# An antibody Fv against a mycobacterial DUF3562 protein

The binder covers a largely helical surface of a DUF3562 domain-containing protein from Mycobacterium, where exposed leucines and a tyrosine lie among charged side chains.

Target sequence: MVQVSEERLLADIERRLAGEFPRFAADDVGDLLRQEHARFRGSRIRDYVTLLAEKRARDELKRRLN

Starting Fv: VH: QVQLQESGPGLVKPSETLSLTCTVSGGSVSSSEYAWGWIRQPPGKGLEWIGSIYRYRITPYNPSLKSRVTISVDTSKNQFSLKMNSMTAADTAVYYCARADVQEAGPDSPTLLVFFDYWGQGTLVTVSS VL: QSALTQPPSVSGAPGQRVAISCTGSSANIGAGNSVHWYQQLPRTAPKLLIYGSNKRPSGVPDRFSGSQSGTSASLVITGLQPEDEADYFCQSIDSSPVLIVFGTGTKVTVL

All structures and outcomes here are computed predictions, untested by experiment. Numbering is sequential along each chain and follows no antibody scheme. Each variant is built on the running best, initially the starting Fv, and its mutations are kept only if it is predicted to bind better.

## CDR-H2 and the charged rim

Heavy-chain p.Ser52Gly/p.Tyr56Lys appears to have almost no effect on predicted binding. Heavy-chain Ser52 only grazes target Tyr48, while Tyr56 rests against target Arg16 and hydrogen-bonds to it. Neither replacement keeps a lasting contact, so these interactions seem dispensable in this design.

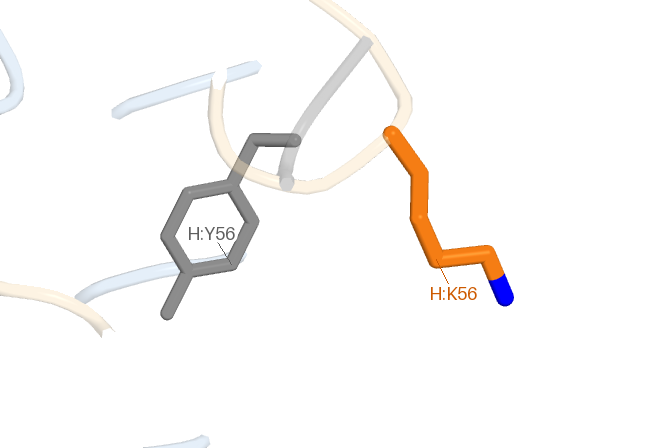
Heavy-chain p.Tyr56Lys, with the old binder laid onto the new pose and no target residue near enough to draw; close-ups show old side chains gray, new ones orange and target residues blue. Each close-up shows one of several predicted models, with close polar atoms joined by dashes; a bond that most other predictions lack is treated as absent in the text.

Should heavy-chain p.Tyr54Lys/p.Pro107Ala be adopted, the target is expected to be held more weakly. Heavy-chain Tyr54 lies against target Leu51 and hydrogen-bonds to Glu54, whereas Pro107 just brushes target Arg56. The variant cannot be placed reliably; a charge beside the leucine is a plausible cause.

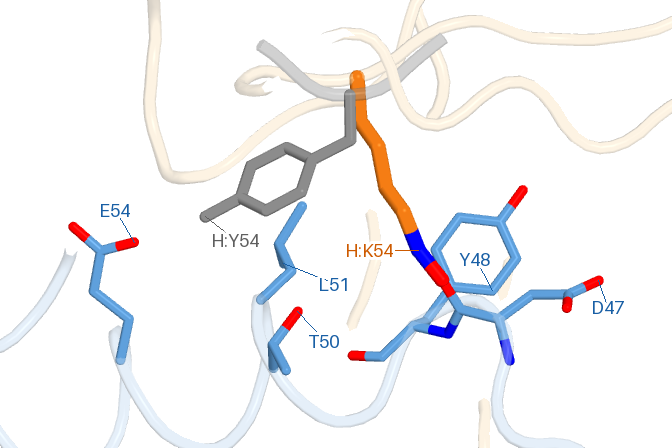
Heavy-chain p.Tyr54Lys with target Asp47, Tyr48, Thr50, Leu51 and Glu54.

With heavy-chain p.Ser32Ile/light-chain p.Leu99Asn applied, predicted binding is roughly maintained. Heavy-chain position 32 trades a hydrogen bond to target Arg58 for nonpolar contact with Glu54, Lys55 and Arg58. Light-chain position 99 lets go of target Asp47 and Tyr48, while neighbouring Val98 reaches target Ile45. Gains and losses may cancel.

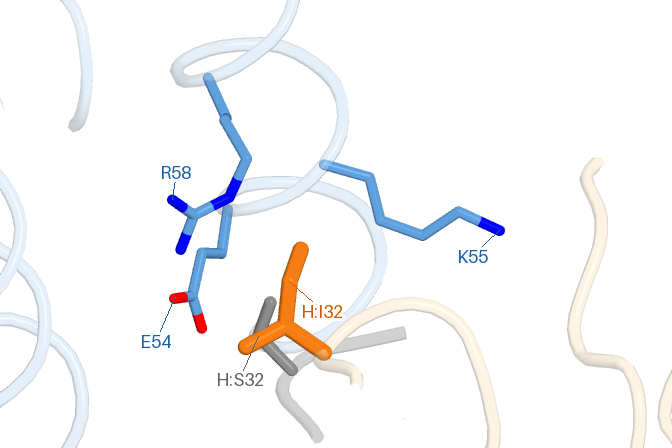
Heavy-chain p.Ser32Ile with target Glu54, Lys55 and Arg58.

## The hydrophobic patch and its border

Versus the running best, heavy-chain p.Ser32Thr/p.Val102Ala is probably the weaker binder. Heavy-chain Val102 nestles among target Tyr48, Leu51 and Leu52, its backbone bonded to Lys55. No dependable pose emerges for the variant. Threonine retains the hydroxyl with which Ser32 meets target Arg58, so suspicion falls on alanine underfilling the patch.

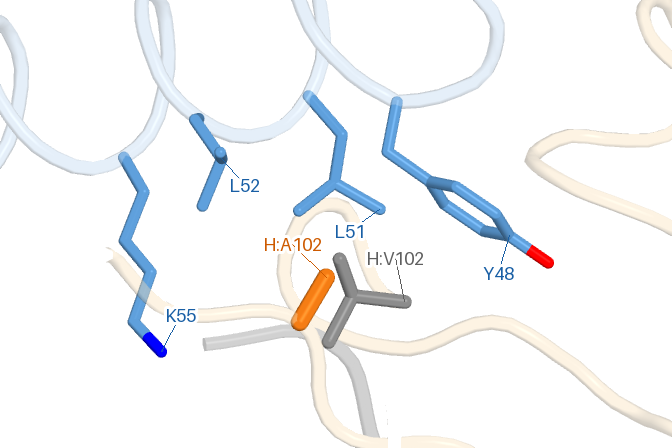
Heavy-chain p.Val102Ala with target Tyr48, Leu51, Leu52 and Lys55.

Next to the running best, heavy-chain p.Val102Met/p.Val114Tyr is predicted to bind worse. Both original valines touch target Tyr48, and the variant's placement is uncertain. The larger side chains may crowd a snug site, though neither can be blamed alone.

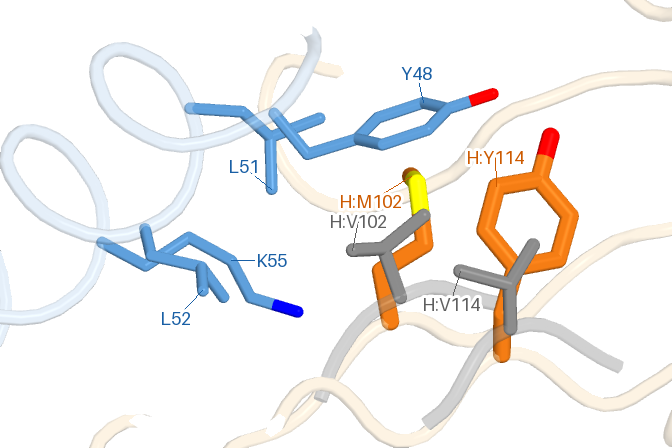
Heavy-chain p.Val102Met/p.Val114Tyr with target Tyr48, Leu51, Leu52 and Lys55.

Swap in heavy-chain p.Ser32Thr/p.Arg55Gln and the binder ends up far stronger in the prediction, becoming the running best. Heavy-chain Arg55 sits against target Arg16, positive beside positive. Neutral Gln55 instead hydrogen-bonds to target Thr50 and Glu54 and leans on Leu51. Heavy-chain Thr32 keeps the bond to target Arg58 and adds one to Glu54, and Tyr54 now bonds to the backbone of target Tyr48. Relieved repulsion and new hydrogen bonds may both contribute.

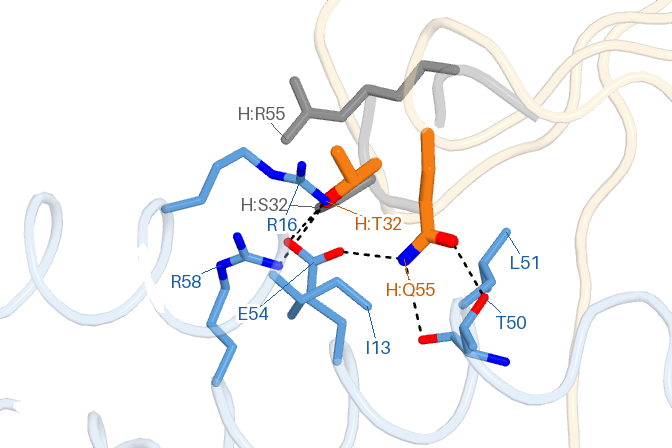
Heavy-chain p.Ser32Thr/p.Arg55Gln with target Ile13, Arg16, Thr50, Leu51, Glu54 and Arg58.

Heavy-chain p.Val114Gly/light-chain p.Ser96Ala appears to impair predicted binding severely, and the model settles on no trustworthy complex. Light-chain Ser96 has no regular partner on the target, so the likelier cause is glycine, which removes the side chain against target Tyr48 and may loosen CDR-H3.

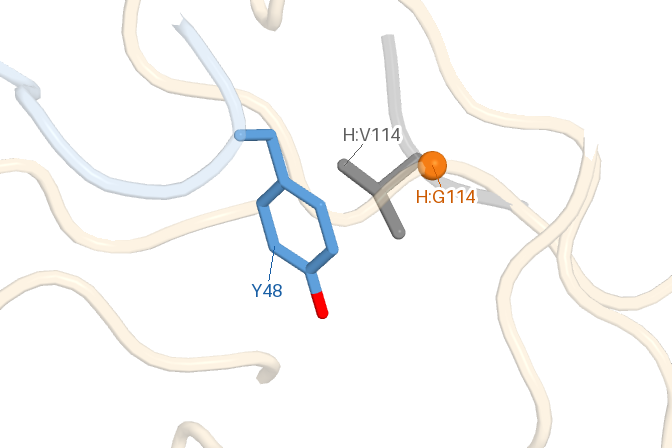
Heavy-chain p.Val114Gly near target Tyr48, with the variant laid onto the earlier design's pose.

## The Thr50 face and flanking basic residues

Should heavy-chain p.Tyr54Val/p.Gln55Thr be adopted, a weaker hold on the target is predicted. Heavy-chain Val54 still touches target Tyr48 and Leu51 but cannot make tyrosine's hydrogen bond. Thr55 keeps only the contact with target Leu51, apparently too short to bridge Thr50 and Glu54 as glutamine does.

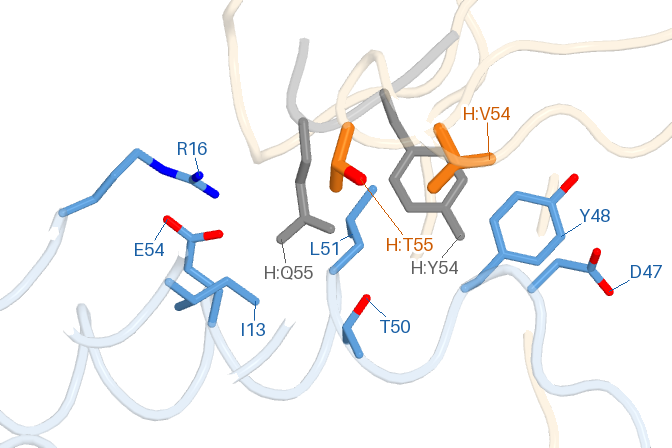
Heavy-chain p.Tyr54Val/p.Gln55Thr with target Arg16, Tyr48, Thr50, Leu51 and Glu54.

With heavy-chain p.Tyr56Val/light-chain p.Ile93Ser applied, computed binding is reduced. Heavy-chain Val56 loses tyrosine's contact with target Arg16, and Thr32 loses its bond to target Glu54. Light-chain position 93 skims target Ile45 before and after. Since the earlier lysine variant shed the Arg16 contact without evident cost, that loss is an uncertain explanation.

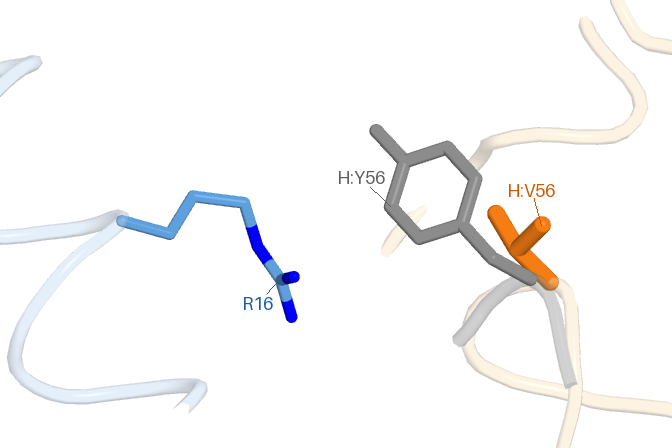
Heavy-chain p.Tyr56Val with target Arg16.

Versus the running best, heavy-chain p.Glu33Asp/p.Val102Tyr is probably a much weaker binder, with no reliable modelled pose. Aspartate shortens a side chain that lies along target Lys55, and tyrosine puts a large ring where valine fits among target Tyr48, Leu51 and Leu52. Smaller and larger replacements of heavy-chain Val102 have now fared poorly, suggesting a tight size preference, although each came with another mutation.

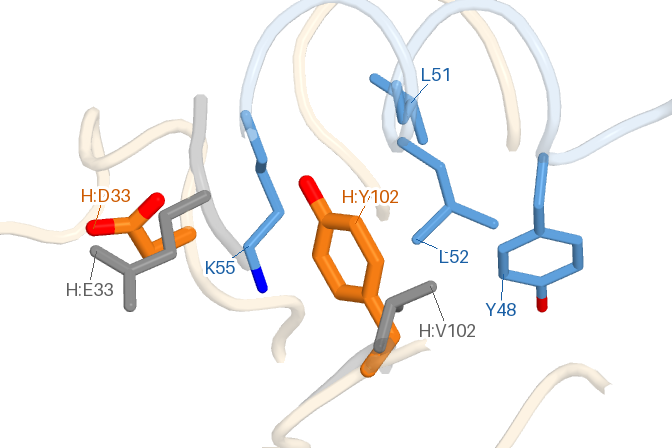
Heavy-chain p.Glu33Asp/p.Val102Tyr with target Tyr48, Leu51, Leu52 and Lys55.

Next to the running best, heavy-chain p.Tyr54Ser/p.Asp101Gly is expected to bind far worse. Serine gives up tyrosine's grip on target Tyr48 and scarcely reaches Leu51, while glycine removes a salt bridge to target Lys55. Heavy-chain Gln55 also loses its bonds to target Thr50. New contacts from heavy-chain Tyr56 to target Leu9, Ile13 and Glu54 apparently cannot compensate.

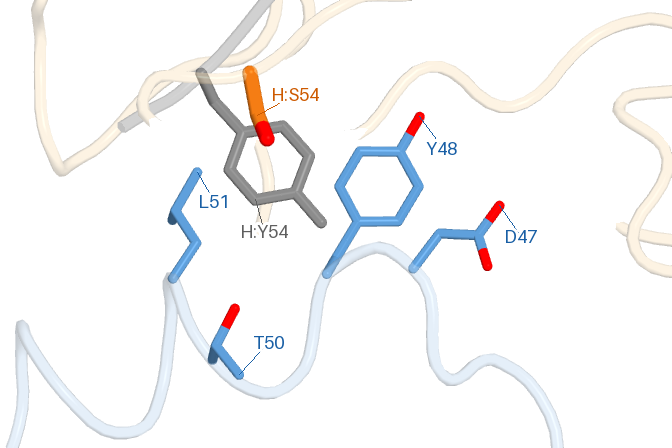
Heavy-chain p.Tyr54Ser with target Asp47, Tyr48, Thr50 and Leu51.

Swap in heavy-chain p.Tyr54Arg/light-chain p.Ile93Leu and the binder ends up weaker in the model. Arginine keeps contact with target Tyr48 and Leu51 and hydrogen-bonds to Thr50 and the Asp47 backbone, while light-chain Leu93 meets target Ile45 more fully than isoleucine does. However, heavy-chain Gln55 comes away from target Thr50, perhaps displaced by the arginine.

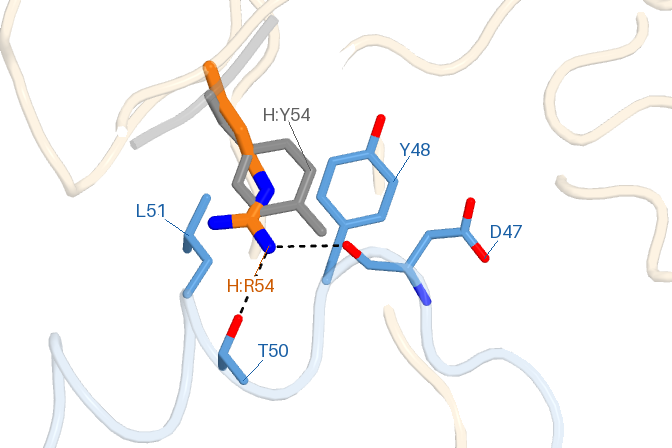
Heavy-chain p.Tyr54Arg with target Asp47, Tyr48, Thr50 and Leu51.

Heavy-chain p.Tyr54Ser/p.Glu104Thr appears to impair predicted binding. Heavy-chain Thr104 preserves glutamate's contacts with target Phe40 and Leu52, but the salt bridge to Arg56 becomes a neutral hydrogen bond. Ser54 again leaves target Tyr48, and heavy-chain Gln55 again loses its bonds to target Thr50. Either mutation could be responsible.

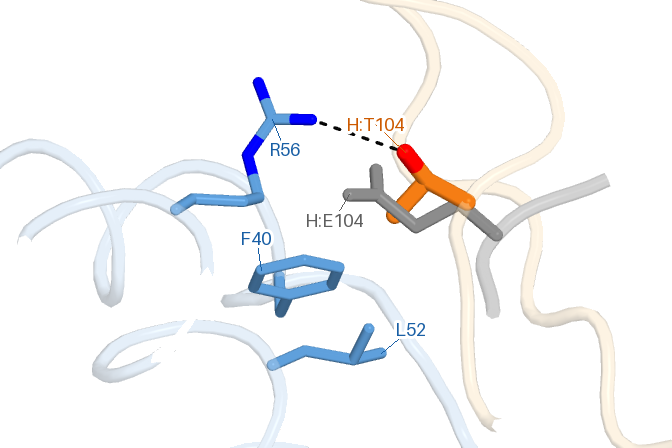
Heavy-chain p.Glu104Thr with target Phe40, Leu52 and Arg56.

## Around Ile45, Asp47 and Tyr48

Should heavy-chain p.Ala35Leu/light-chain p.Ser96Lys be adopted, the modelled hold on the target will be weaker. Heavy-chain Leu35 presses on target Tyr48 and Leu51, where alanine only grazes Tyr48. The added bulk seems to compete with its neighbours: heavy-chain Tyr54 leaves target Tyr48, and Gln55 loses its bond to the target Thr50 backbone. Light-chain position 96 still finds no partner.

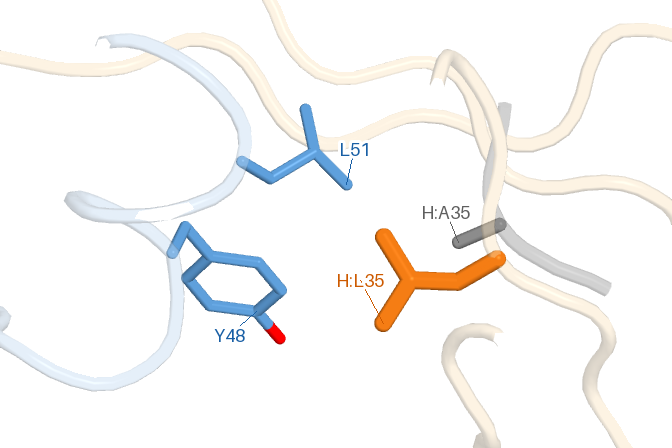
Heavy-chain p.Ala35Leu with target Tyr48 and Leu51.

With heavy-chain p.Ile58Phe/p.Leu112Met applied, binding is expected to stay about level. Phenylalanine touches target Leu9 as isoleucine does, and methionine extends leucine's contact with target Tyr48 to Ile45 and Leu52. Both positions seem to tolerate another hydrophobic shape, though the wider contact brings no evident gain.

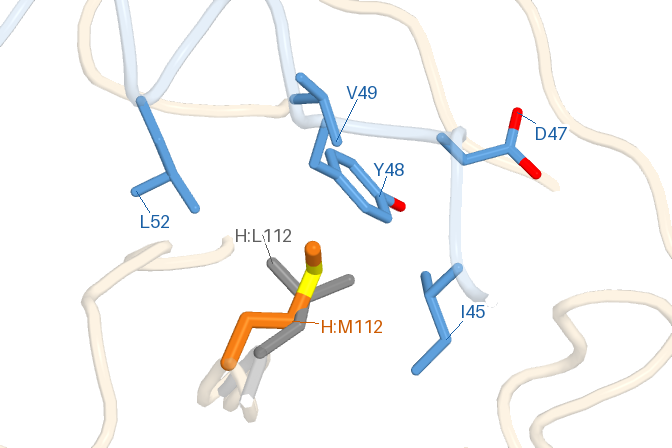
Heavy-chain p.Leu112Met with target Ile45, Tyr48 and Leu52.

Versus the running best, heavy-chain p.Tyr54Lys/p.Pro60Arg is probably the weaker binder in the model. Heavy-chain Arg60 forms a salt bridge to target Asp47, where proline merely brushes Tyr48. Lys54 still touches target Tyr48 and Leu51, but its backbone partner is now Asp47. As with arginine at position 54, heavy-chain Gln55 loses contacts with target Thr50, which may outweigh the new charge pair.

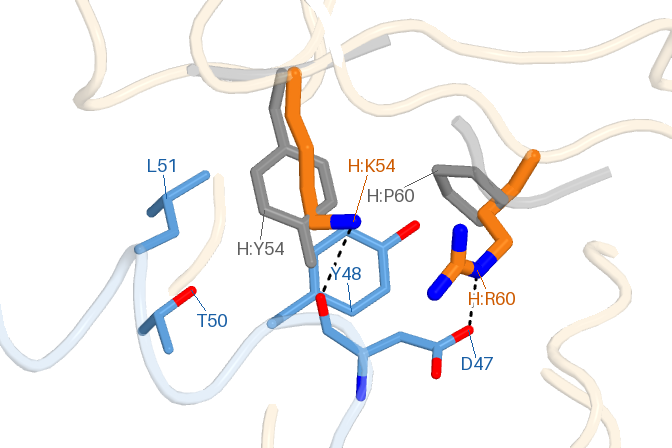
Heavy-chain p.Tyr54Lys/p.Pro60Arg with target Asp47, Tyr48, Thr50 and Leu51.

Next to the running best, heavy-chain p.Tyr54Leu/light-chain p.Ile93Leu is predicted to bind better, and both mutations are kept. Heavy-chain Leu54 forgoes tyrosine's hydrogen bond but covers target Tyr48 and Leu51 without disturbing the bonds of heavy-chain Gln55. Light-chain Leu93 settles against target Ile45, light-chain Leu99 regains Asp47 and Tyr48, and heavy-chain Arg57 reaches target Leu9. The arginine variant also carries Leu93, so leucine clearly outperforms arginine at position 54 in the model; its advantage over tyrosine is not isolated.

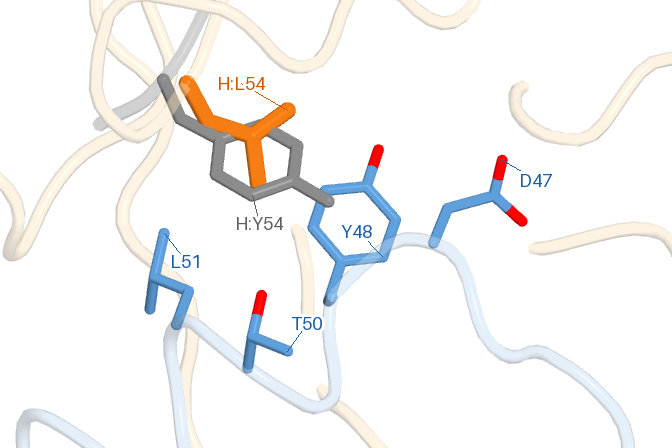
Heavy-chain p.Tyr54Leu with target Asp47, Tyr48, Thr50 and Leu51.

## What the surface favors

The best design overall carries heavy-chain p.Ser32Thr/p.Tyr54Leu/p.Arg55Gln and light-chain p.Ile93Leu. It is predicted to bind far better than the starting Fv, with moderate confidence in the modelled interface.

Final Fv: VH: QVQLQESGPGLVKPSETLSLTCTVSGGSVSSTEYAWGWIRQPPGKGLEWIGSILQYRITPYNPSLKSRVTISVDTSKNQFSLKMNSMTAADTAVYYCARADVQEAGPDSPTLLVFFDYWGQGTLVTVSS VL: QSALTQPPSVSGAPGQRVAISCTGSSANIGAGNSVHWYQQLPRTAPKLLIYGSNKRPSGVPDRFSGSQSGTSASLVITGLQPEDEADYFCQSLDSSPVLIVFGTGTKVTVL

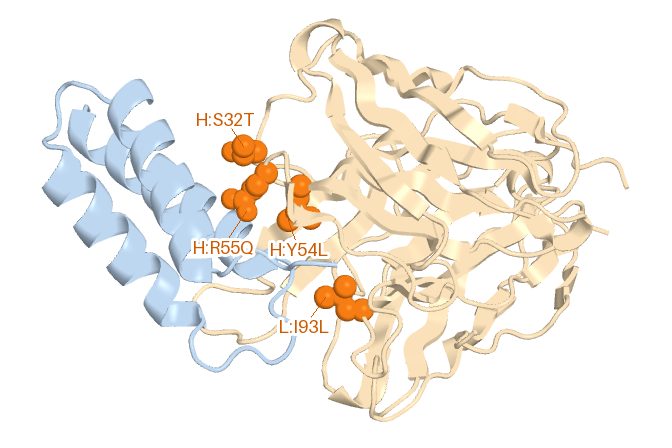
The whole final complex, with the target pale blue, the binder pale orange and side chains that differ from the start as orange spheres.

The predictions favor closely fitted aliphatic side chains over target Tyr48, Leu51 and Leu52: heavy-chain Val102, Val114 and Leu54, with light-chain Leu93 against target Ile45. At the border, they favor neutral hydrogen bonders, with heavy-chain Gln55 spanning target Thr50 and Glu54 and heavy-chain Thr32 also meeting Glu54. Opposite charges complete the interface, pairing heavy-chain Asp101, Glu104 and Arg57 with target Lys55, Arg56 and Asp12, respectively.

Because mutations come in pairs, individual preferences remain inferences. The predictions argue against resizing heavy-chain Val102 or Val114, enlarging Ala35, putting small or positive residues at heavy-chain position 54, and placing arginine at heavy-chain position 55 beside target Arg16. Above all, they disfavor extra contacts made at the expense of the hydrogen bonds between heavy-chain Gln55 and target Thr50.